Mutating an antibody Fv against a Veillonellaceae amidase

The site on this N-acetylmuramoyl-L-alanine amidase from Veillonellaceae posed a problem of mixed chemistry. It consisted mostly of loops beside a short helical stretch, with opposite charges, aromatic rings and exposed backbone close together. An antibody had to cover the nonpolar patches while finding partners for the polar groups it buried. Every structure and binding outcome described here was computed rather than measured.

Target sequence, possibly a single domain: MAIGSLAVLPSLVPTLVRAASNETIVSEPHIVPTNLKFTETLIPRKITNLIIVHHVGGTDRDVSAAEIHQWHLANGWAGIGYHFLIHKNGMIEQGRPLYAIGAHCYGYNQTSVGICSAGDFDISFPTKNQIDSASHLIAYLCQKYGLKPDSRTVLGHRDLNQTECPGQNYYSQLEALRKKTAYFL

Starting Fv: VH: QVQLQESGAELMKPGASVKLSCKTSGYIFKYKVMEWLKQRPGHGLEWVGEINPYNGNTKYNEKFKGRATFTADTSSNMAYMQLSSLTTEDSAIYYCARMLKELDRAITYWGQGTSVTVSS VL: DIVMTQSPSSLSVSAGEKVTLSCKSSQSLAAKVGPYNFLAWYQQKPGQAPKLLIYGASYRYSGVPDRFTGSGSGTDFTLTISSVQAEDLAVYYCQNTRNERPTFGAGTKLELK

Here is the predicted structure of the unmutated complex.
């Protein structure tokens, strides 16, 4: 644990060697801005150690972030509680700004990023494009926050609260999602 | 700036009804659930219930169900609590308040409180 | 309902002293997974409404001085003031945030000698 080990800067040296050995830096996926107006001053999230996946549920339509925003306003919330919404074609819309504490998982909002996929995954399945986008986005977030994608860091909403979210057809794929995410890293 | 301005002190007789008001500003009233709380010395704070101004849905603490009634007027940004069949046990300070979903229903904004005194 | 019990009911201290206020719940406030606890602390100065100090048992709300520290887990929680200031004279309340129906302690009154 000497200063000499820090002076080697393992991240720089392994990065150069691993570029030759096929190590990559995960690029940020394309995120469509939404310019949603929140009815509350948002609170910065100071620590991120969880990524929580959701479905919309209750409707299998490919709903928009703006639509969810209006539903969450009607519930008395500041606006859309998820940080990201993944459409059925894999397009990622910005939800709540990433810096902010979300409103998507009671008791865990303060330390998590919420990723919602459009659909009702008790009835249908997430599309290949949704899974591809989710794995890419989660890999980027894991890199950003220094997380390893496993069952301790990438969870379904039902793992933490009393709910069926993200739906059984998505939930049963969570381990495959974690493995696909790890491939990016 | 969020403000919750409550109505003035009330002196009531047992058996009467009182209607308390909470005038709001600095935010979009219809999109925020309003909480009501009761404070008696030595008994701390009690949650009375809540109203969602958007759809009028209410939830009541069972201790107050049937006696407390919440209403909201989105045209005037006013929330109301009516409490009927008053007894001396209802003598308290009553607050309108807002919780934040982000903080797991911790209360972040409070009115200044309305004192209700019930005496014969 | 989850019963919240605070102790002592009143405490008299000198400026600059460290104080510790206790809050106990009749049921665990621990989250199903991880270290989170569903507990908030409030300060109420004379003639004022309460204001939020601590959420999640240990997270300091915006603008709250560093001398206020929340700790504990499960059924036993504390609020510590590392060096009491004159402006800290207040009644302090804890709140269960686990259930949709929140419950509060009866408060601890902090007085300066």
């Amino acid at each position: 644990m000497a200063i000499g080990s820090l002076a080697v800067l393992p991240s720089l040296v392994p990065t150069l060697v691993r570029a030759a050995s096929n190590e990559t830096i995960v690029s940020e996926p394309h995120i469509v801005p939404t310019n949603l107006k929140f009815t509350e001053t948002l609170i910065p999230r100071k620590i991120t150690n969880l990524i929580i996946v959701h479905h919309v549920g209750g409707t299998d339509r490919d709903v928009s972030a703006a639509e969810i925003h209006q539903w969450h306003l009607a519930n008395g919330w500041a606006g859309i509680g998820y940080h990201f919404l993944i459409h059925k074609n894999g397009m990622i819309e910005q939800g709540r700004p990433l810096y902010a504490i979300g409103a998507h998982c009671y008791g865990y909002n303060q330390t998590s990023v919420g990723i919602c996929s459009a659909g009702d995954f008790d009835i249908s399945f997430p599309t290949k494009n949704q899974i591809d986008s989710a794995s890419h986005l989660i890999a980027y977030l894991c890199q950003k926050y220094g997380l390893k994608p496993d069952s301790r860091t990438v969870l379904g909403h039902r793992d933490l609260n009393q709910t069926e979210c993200p739906g059984q057809n998505y939930y049963s794929q969570l381990e495959a999602l974690r493995k696909k995410t790890a491939y990016f890293l | 700036q969020v403000q919750l301005q409550e109505s003035g002190a009330e002196l009531m007789k047992p058996g009467a009804s009182v209607k308390l008001s909470c005038k709001t500003s600095g935010y979009i009233f219809k999109y925020k659930v309003m909480e009501w709380l009761k404070q008696r010395p030595g008994h701390g704070l009690e949650w009375v219930g809540e109203i969602n101004p958007y759809n009028g849905n209410t939830k009541y603490n069972e201790k107050f169900k049937g006696r407390a009634t919440f209403t909201a007027d989105t045209s005037s940004n006013m929330a109301y609590m009516q409490l009927s069949s008053l007894t001396t046990e209802d003598s308290a300070i009553y607050y309108c308040a807002r919780m934040l979903k982000e903080l797991d229903r911790a209360i972040t904004y409070w009115g200044q409180g309305t004192s209700v005194t019930v005496s014969s | 309902d989850i019963v919240m019990t605070q102790s002592p009911s009143s405490l008299s201290v000198s400026a600059g002293e460290k104080v510790t206020l206790s809050c106990k719940s009749s049921q665990s406030l621990a989250a199903k997974v991880g270290p989170y606890n569903f507990l908030a602390w409030y300060q109420q100065k004379p003639g004022q409404a309460p204001k939020l100090l601590i959420y999640g048992a240990s997270y300091r709300y915006s603008g709250v001085p560093d001398r206020f520290t929340g700790s504990g887990s499960g059924t036993d929680f504390t609020l510590t003031i590392s060096s009491v200031q004159a402006e800290d004279l207040a009644v302090y309340y804890c709140q269960n945030t686990r259930n949709e129906r929140p419950t509060f302690g009866a408060g601890t009154k902090l007085e300066l000698k």

Numbering ran sequentially along each chain, without a standard antibody scheme. Each variant was compared with the working design, the best one up to that point.

1. The binder was changed by heavy-chain E102->D, in CDR-H3. The glutamate had formed a salt bridge with target R96, rested on I101 and made a backbone hydrogen bond to Q110. What followed for predicted binding was a large enhancement, and this became the working design. The aspartate kept the salt bridge, packed against target W77 and A78, and hydrogen-bonded to the A78 backbone. Neighboring heavy-chain K101 left target A103 and engaged N75 and G76, while hydrogen bonds to Q110 were lost. The shorter acid probably let the loop settle closer to target N75 through A78 without giving up its charge partner.

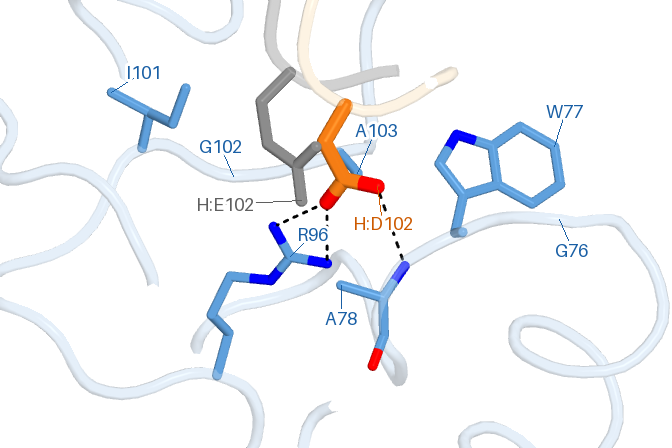
Heavy-chain E102->D near target W77, A78 and R96, with the old side chain gray, the new one orange and target residues blue. Each close-up shows one of several predicted models, with close polar atoms joined by dashes; the text follows the consensus of the predictions, so the two can differ.

2. This variant combined heavy-chain V33->F and D104->E with light-chain Y36->F. The valine, in CDR-H1, had no stable contact, the aspartate lay against target Y106, and the tyrosine, in CDR-L1, covered G107 and Q110. Binding was expected to increase, and all three mutations were carried forward. Heavy-chain F33 reached target N75 and G76, heavy-chain E104 added hydrogen bonds to N109 and the G107 backbone, and heavy-chain R105 met Y106. Light-chain F36 kept the tyrosine's packing. A ring lying over exposed glycine was a plausible source of the gain, although the mutations could not be judged separately here.

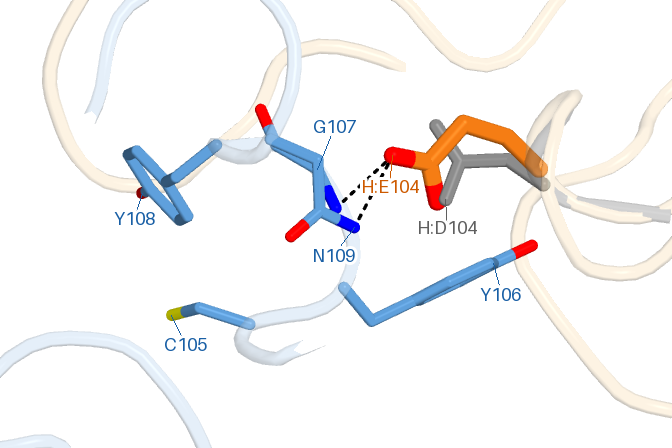
Heavy-chain D104->E beside target Y106, G107 and N109.

3. The mutations were heavy-chain D102->E and E104->D, with light-chain V33->I and F36->Y. The acids had held target W77, A78 and R96, and Y106, G107 and N109, respectively. The valine had contacted target Y108 and L160, and the phenylalanine G107 and Q110. The predicted outcome was a decline, and the variant was dropped. Heavy-chain E102 still paired with target R96, but heavy-chain D104 contacted only Q110. Light-chain I33 lost the backbone hydrogen bond to target Y108 while reaching L50, and light-chain Y36 left G107. Undoing the first variant's mutation probably contributed, perhaps along with the looser hold on target Y106 through N109.

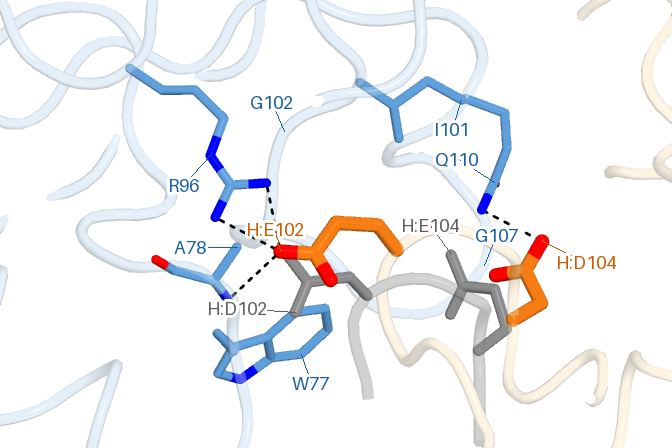
Heavy-chain D102->E and E104->D with target W77, A78, R96, G107 and Q110.

4. Heavy-chain L103, in CDR-H3, had packed against target I43 and was tested alone as L103->F. The mutation compromised predicted affinity and was not kept. The phenylalanine touched the same isoleucine and gained no new partner. The contacts did not explain the loss, though a rigid ring may have fitted this spot less well than a smaller, branched chain.

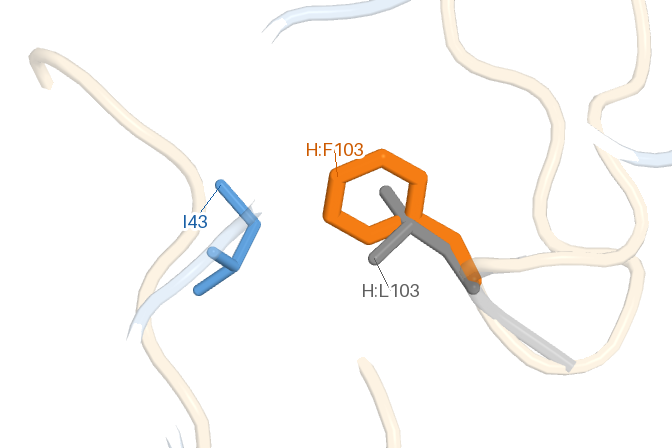
Heavy-chain L103->F against target I43.

5. Heavy-chain Y54->M, R98->K and R105->A were combined with light-chain K32->Y. The old residues had, in order, packed on target A74, paired with E40, leaned on Y106 and made a backbone hydrogen bond to Y108. For predicted binding the set was detrimental, and it was discarded. The methionine and lysine preserved their predecessors' contacts, but the alanine touched nothing consistently. Light-chain Y32 met target Q162, and light-chain G34 took over the bond to Y108. Light-chain A31 and F38 lost packing on target Y108 and G107, so thinner coverage of that loop may have been the cost.

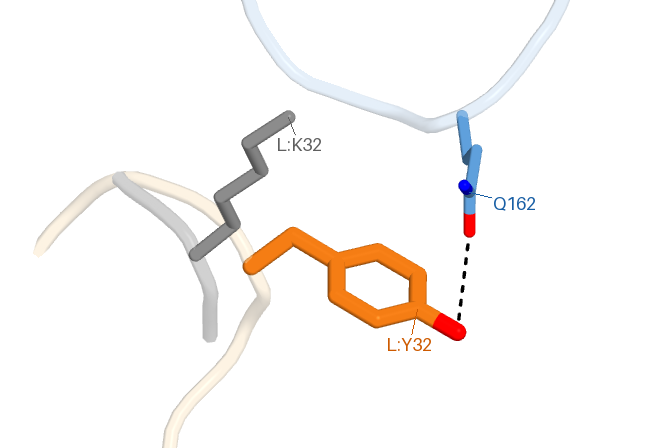
Light-chain K32->Y near target Q162, with the old binder superimposed on the new pose.

6. Heavy-chain Y31->L and Y54->M replaced tyrosines that had rested on L73 and A74 of the target helix, while light-chain Y55->H altered a framework residue that had grazed I43 and Q110. Incorporating them was predicted to reduce affinity sharply, so the working design stood. The leucine and methionine still reached the same helix residues, and the histidine only brushed target Q110. So little changed in the contacts that the size of the loss was unexplained. Broad rings may have covered the helix better than aliphatic chains did.

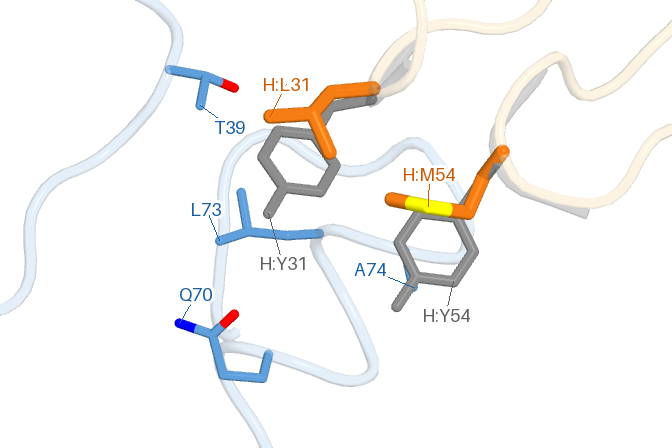
Heavy-chain Y31->L and Y54->M beside target Q70, L73 and A74.

7. The binder was changed by heavy-chain D102->S and light-chain K32->R and Y55->N. The aspartate had engaged target W77, A78 and R96, the lysine had made a backbone hydrogen bond to Y108, and the tyrosine had skimmed I43 and Q110. A severe impairment of predicted binding followed, and nothing was retained. The serine hydrogen-bonded to target E40 instead, and both new light-chain residues made only glancing contact. The salt bridge from heavy-chain R98 to target E40 also disappeared. Losing charge pairing at both R96 and E40 was the likeliest cause.

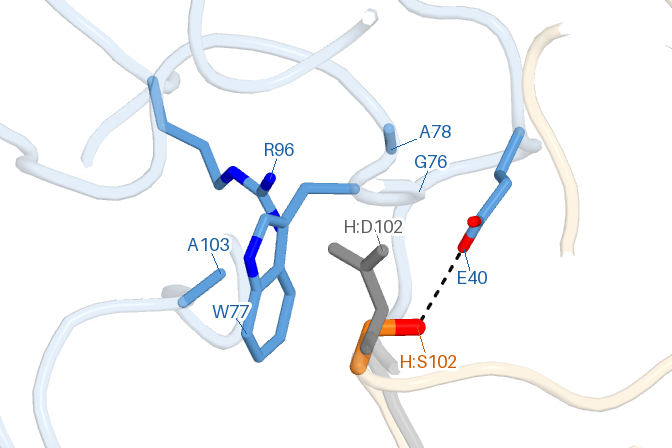
Heavy-chain D102->S among target E40, W77, A78 and R96.

8. This variant carried heavy-chain Y54->G and K101->M with light-chain K32->G and Y59->K. The heavy-chain tyrosine had covered target A74, and the heavy-chain lysine had lain along G76 and W77 while hydrogen-bonding to the N75 backbone. The light-chain residues had contacted target Y108 and Q110, respectively. Binding was expected to fall far below that of the working design, which was kept. Neither glycine held a contact, though light-chain K59 still met target Q110. The methionine reproduced the lysine's packing but had no amine to offer the backbone carbonyl. These losses probably added up.

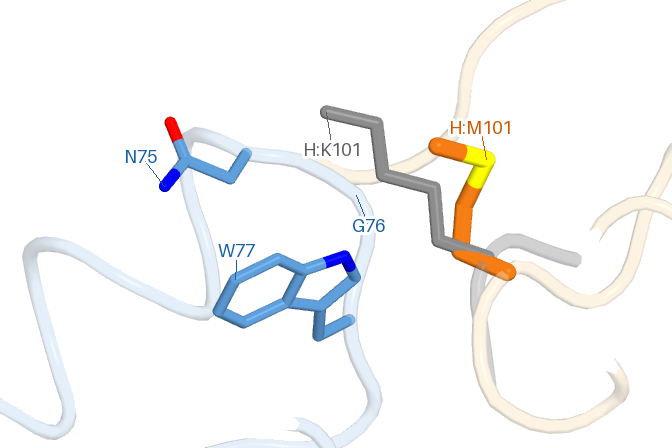
Heavy-chain K101->M along target N75, G76 and W77.

9. Heavy-chain R98->T and K101->Y were made together with light-chain Y55->N. The arginine had paired with target E40, the lysine had engaged N75 through W77, and the tyrosine had lain at the edge of I43 and Q110. The predicted outcome was a steep decline, and the variant was set aside. No reliable pose emerged, so new contacts could not be assigned. Removing both positive charges from this part of CDR-H3 was a plausible but unproven cause.

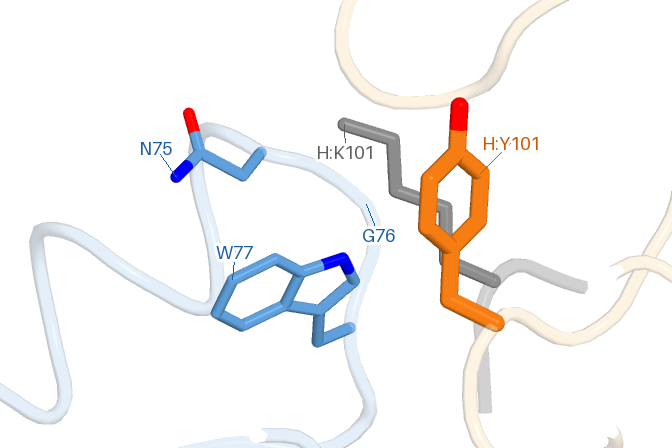
Heavy-chain K101->Y with target N75, G76 and W77.

10. Heavy-chain E104->D was tested alone. The glutamate had packed on target Y106 and hydrogen-bonded to N109 and the G107 backbone. The mutation left predicted affinity about level, and the working design kept E104. The aspartate retained the packing but lost the hydrogen bonds, and heavy-chain R105 came away from target Y106. Those interactions apparently contributed little on balance, perhaps because water could replace them. This position was therefore unlikely to have driven either the gain in variant 2 or the loss in variant 3.

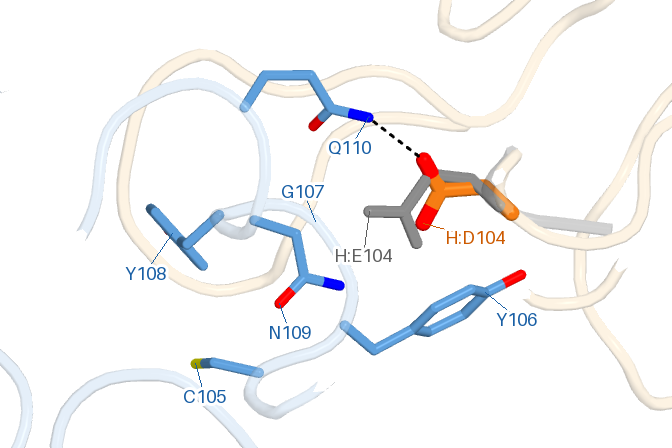
Heavy-chain E104->D beside target Y106, G107, N109 and Q110.

11. Heavy-chain K32->G, R98->K and L100->D were combined with light-chain A31->V. The lysine had hydrogen-bonded to target T39, all three heavy-chain residues had contacted E40, and the alanine had touched Y108. For predicted binding the set was beneficial, and it became the working design. Heavy-chain K98 kept the salt bridge, and light-chain V31 spread over both target G107 and Y108. However, heavy-chain G32 made no stable contact, heavy-chain D100 put a like charge near target E40, and light-chain K32 and V33 lost contacts with Y108 and L160, respectively. The valine's added packing may have helped, but the contacts did not readily explain the gain, and no mutation was isolated.

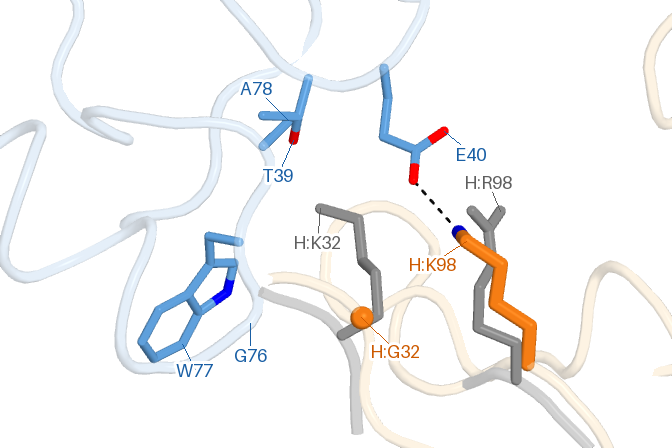
Heavy-chain K32->G and R98->K near target T39 and E40.

12. The mutations were heavy-chain N52->L, Y54->N and D102->W, with light-chain F38->H. The first two positions, in CDR-H2, had held target A74 by a hydrogen bond to its backbone and by packing. The aspartate had engaged target A78 and R96, and the phenylalanine had covered Y106 and G107. Incorporating the set was predicted to reduce affinity greatly, and it was dropped. The model gave no trustworthy arrangement of the complex. A bulky, neutral tryptophan seemed a poor substitute for the small acid facing target R96, but any of the mutations could have contributed.

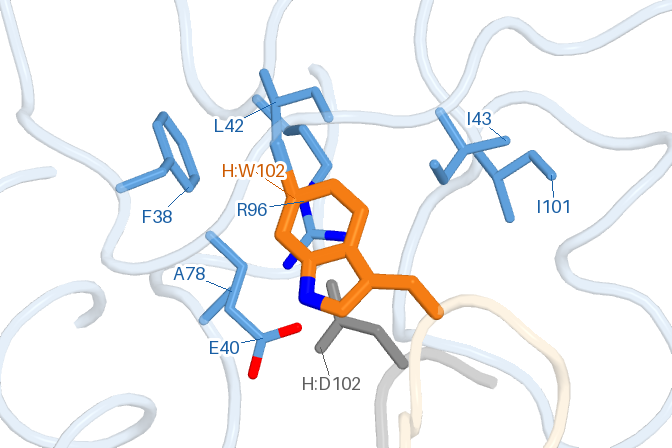
Heavy-chain D102->W among target E40, I43, A78, R96 and I101.

13. The binder was changed by heavy-chain N52->L and light-chain F36->P and R98->F. The asparagine had hydrogen-bonded to the target A74 backbone, the phenylalanine had covered G107 and Q110, and the arginine, in CDR-L3, had made a backbone hydrogen bond to Y106. Predicted binding was heavily impaired, and the working design stood. The leucine packed on target N75 and G76, while heavy-chain F33 lost N75. The proline lost steady contact, and light-chain F98 merely brushed target Y106. Heavy-chain L103 and E104 also lost their packing, although E104 gained a hydrogen bond to target Q110. The damage appeared to have spread across the interface.

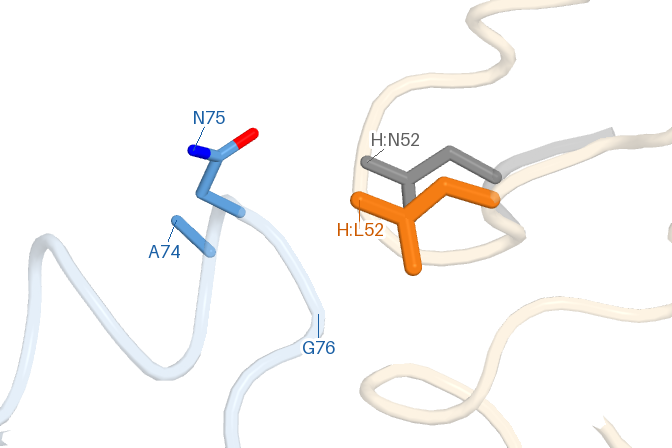
Heavy-chain N52->L beside target A74, N75 and G76.

14. Heavy-chain F33->S, N52->G and Y54->S shrank residues that had together gripped target A74, N75 and G76. Binding was expected to decrease greatly, and the variant was discarded. Heavy-chain S33 and G52 had no lasting contacts, and S54 scarcely reached target A74. Light-chain K32 regained its backbone hydrogen bond to target Y108, which did not compensate. The small residues probably left the end of the helix uncovered and its backbone without a partner.

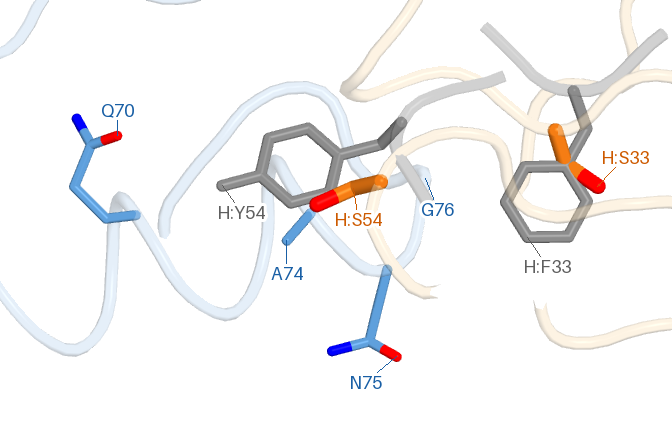
Heavy-chain Y54->S and F33->S near target A74, N75 and G76.

15. Heavy-chain Y31->W and E104->T were combined with light-chain G34->E and Y55->R. The heavy-chain tyrosine had hydrogen-bonded to target Q70 and packed on L73, and the glutamate had contacted Y106, G107 and N109. The glycine had no regular partner, and the framework tyrosine had only grazed target I43 and Q110. The predicted outcome was a large decline, and the mutations were not kept. The pose was too uncertain to show why. The larger ring or the added light-chain charges could have disturbed the fit.

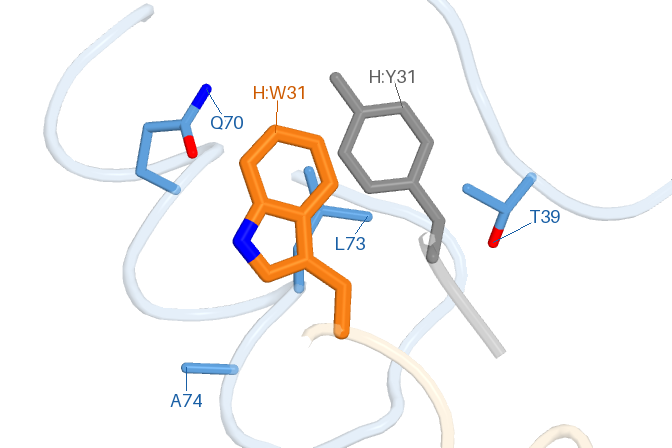
Heavy-chain Y31->W with target T39, Q70, L73 and A74.

Variant 11 was the best overall, predicted to bind far better than the start and modelled with a confident interface. It carried heavy-chain K32->G, V33->F, R98->K, L100->D, E102->D and D104->E, with light-chain A31->V and Y36->F.

Final Fv: VH: QVQLQESGAELMKPGASVKLSCKTSGYIFKYGFMEWLKQRPGHGLEWVGEINPYNGNTKYNEKFKGRATFTADTSSNMAYMQLSSLTTEDSAIYYCAKMDKDLERAITYWGQGTSVTVSS VL: DIVMTQSPSSLSVSAGEKVTLSCKSSQSLAVKVGPFNFLAWYQQKPGQAPKLLIYGASYRYSGVPDRFTGSGSGTDFTLTISSVQAEDLAVYYCQNTRNERPTFGAGTKLELK

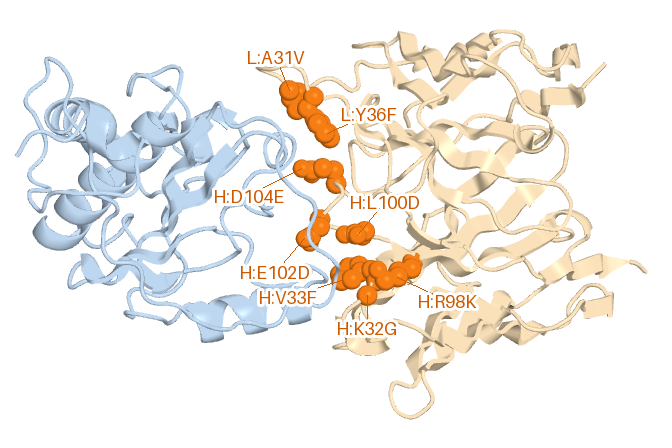
The final complex, with the target pale blue, the binder pale orange and side chains that differ from the start shown as orange spheres.

The predictions most clearly favored a short acid at heavy-chain 102, pairing with target R96 and the A78 backbone, and leucine over phenylalanine at heavy-chain 103, against I43. Heavy-chain 104 accepted either acid. The remaining preferences were less certain because they came from grouped mutations. Target E40 appeared to want a positive partner at heavy-chain 98, and N75 through W77 a lysine at heavy-chain 101, offering both a nonpolar stem and a hydrogen-bond donor. The helix and the turn after it were best served by aromatic rings at heavy-chain 31, 33 and 54, with asparagine at 52. The target loop from Y106 to Q110 suited nonpolar cover from light-chain V31, F36 and F38, along with backbone hydrogen bonds from CDR-L1 and CDR-L3.

The predictions disfavored variants that removed the charges facing target R96 or E40, shrank the side chains around A74 through G76, or put proline at light-chain 36. Every variant that replaced light-chain Y55 also fared much worse, despite that residue's marginal contact, though it was never changed alone.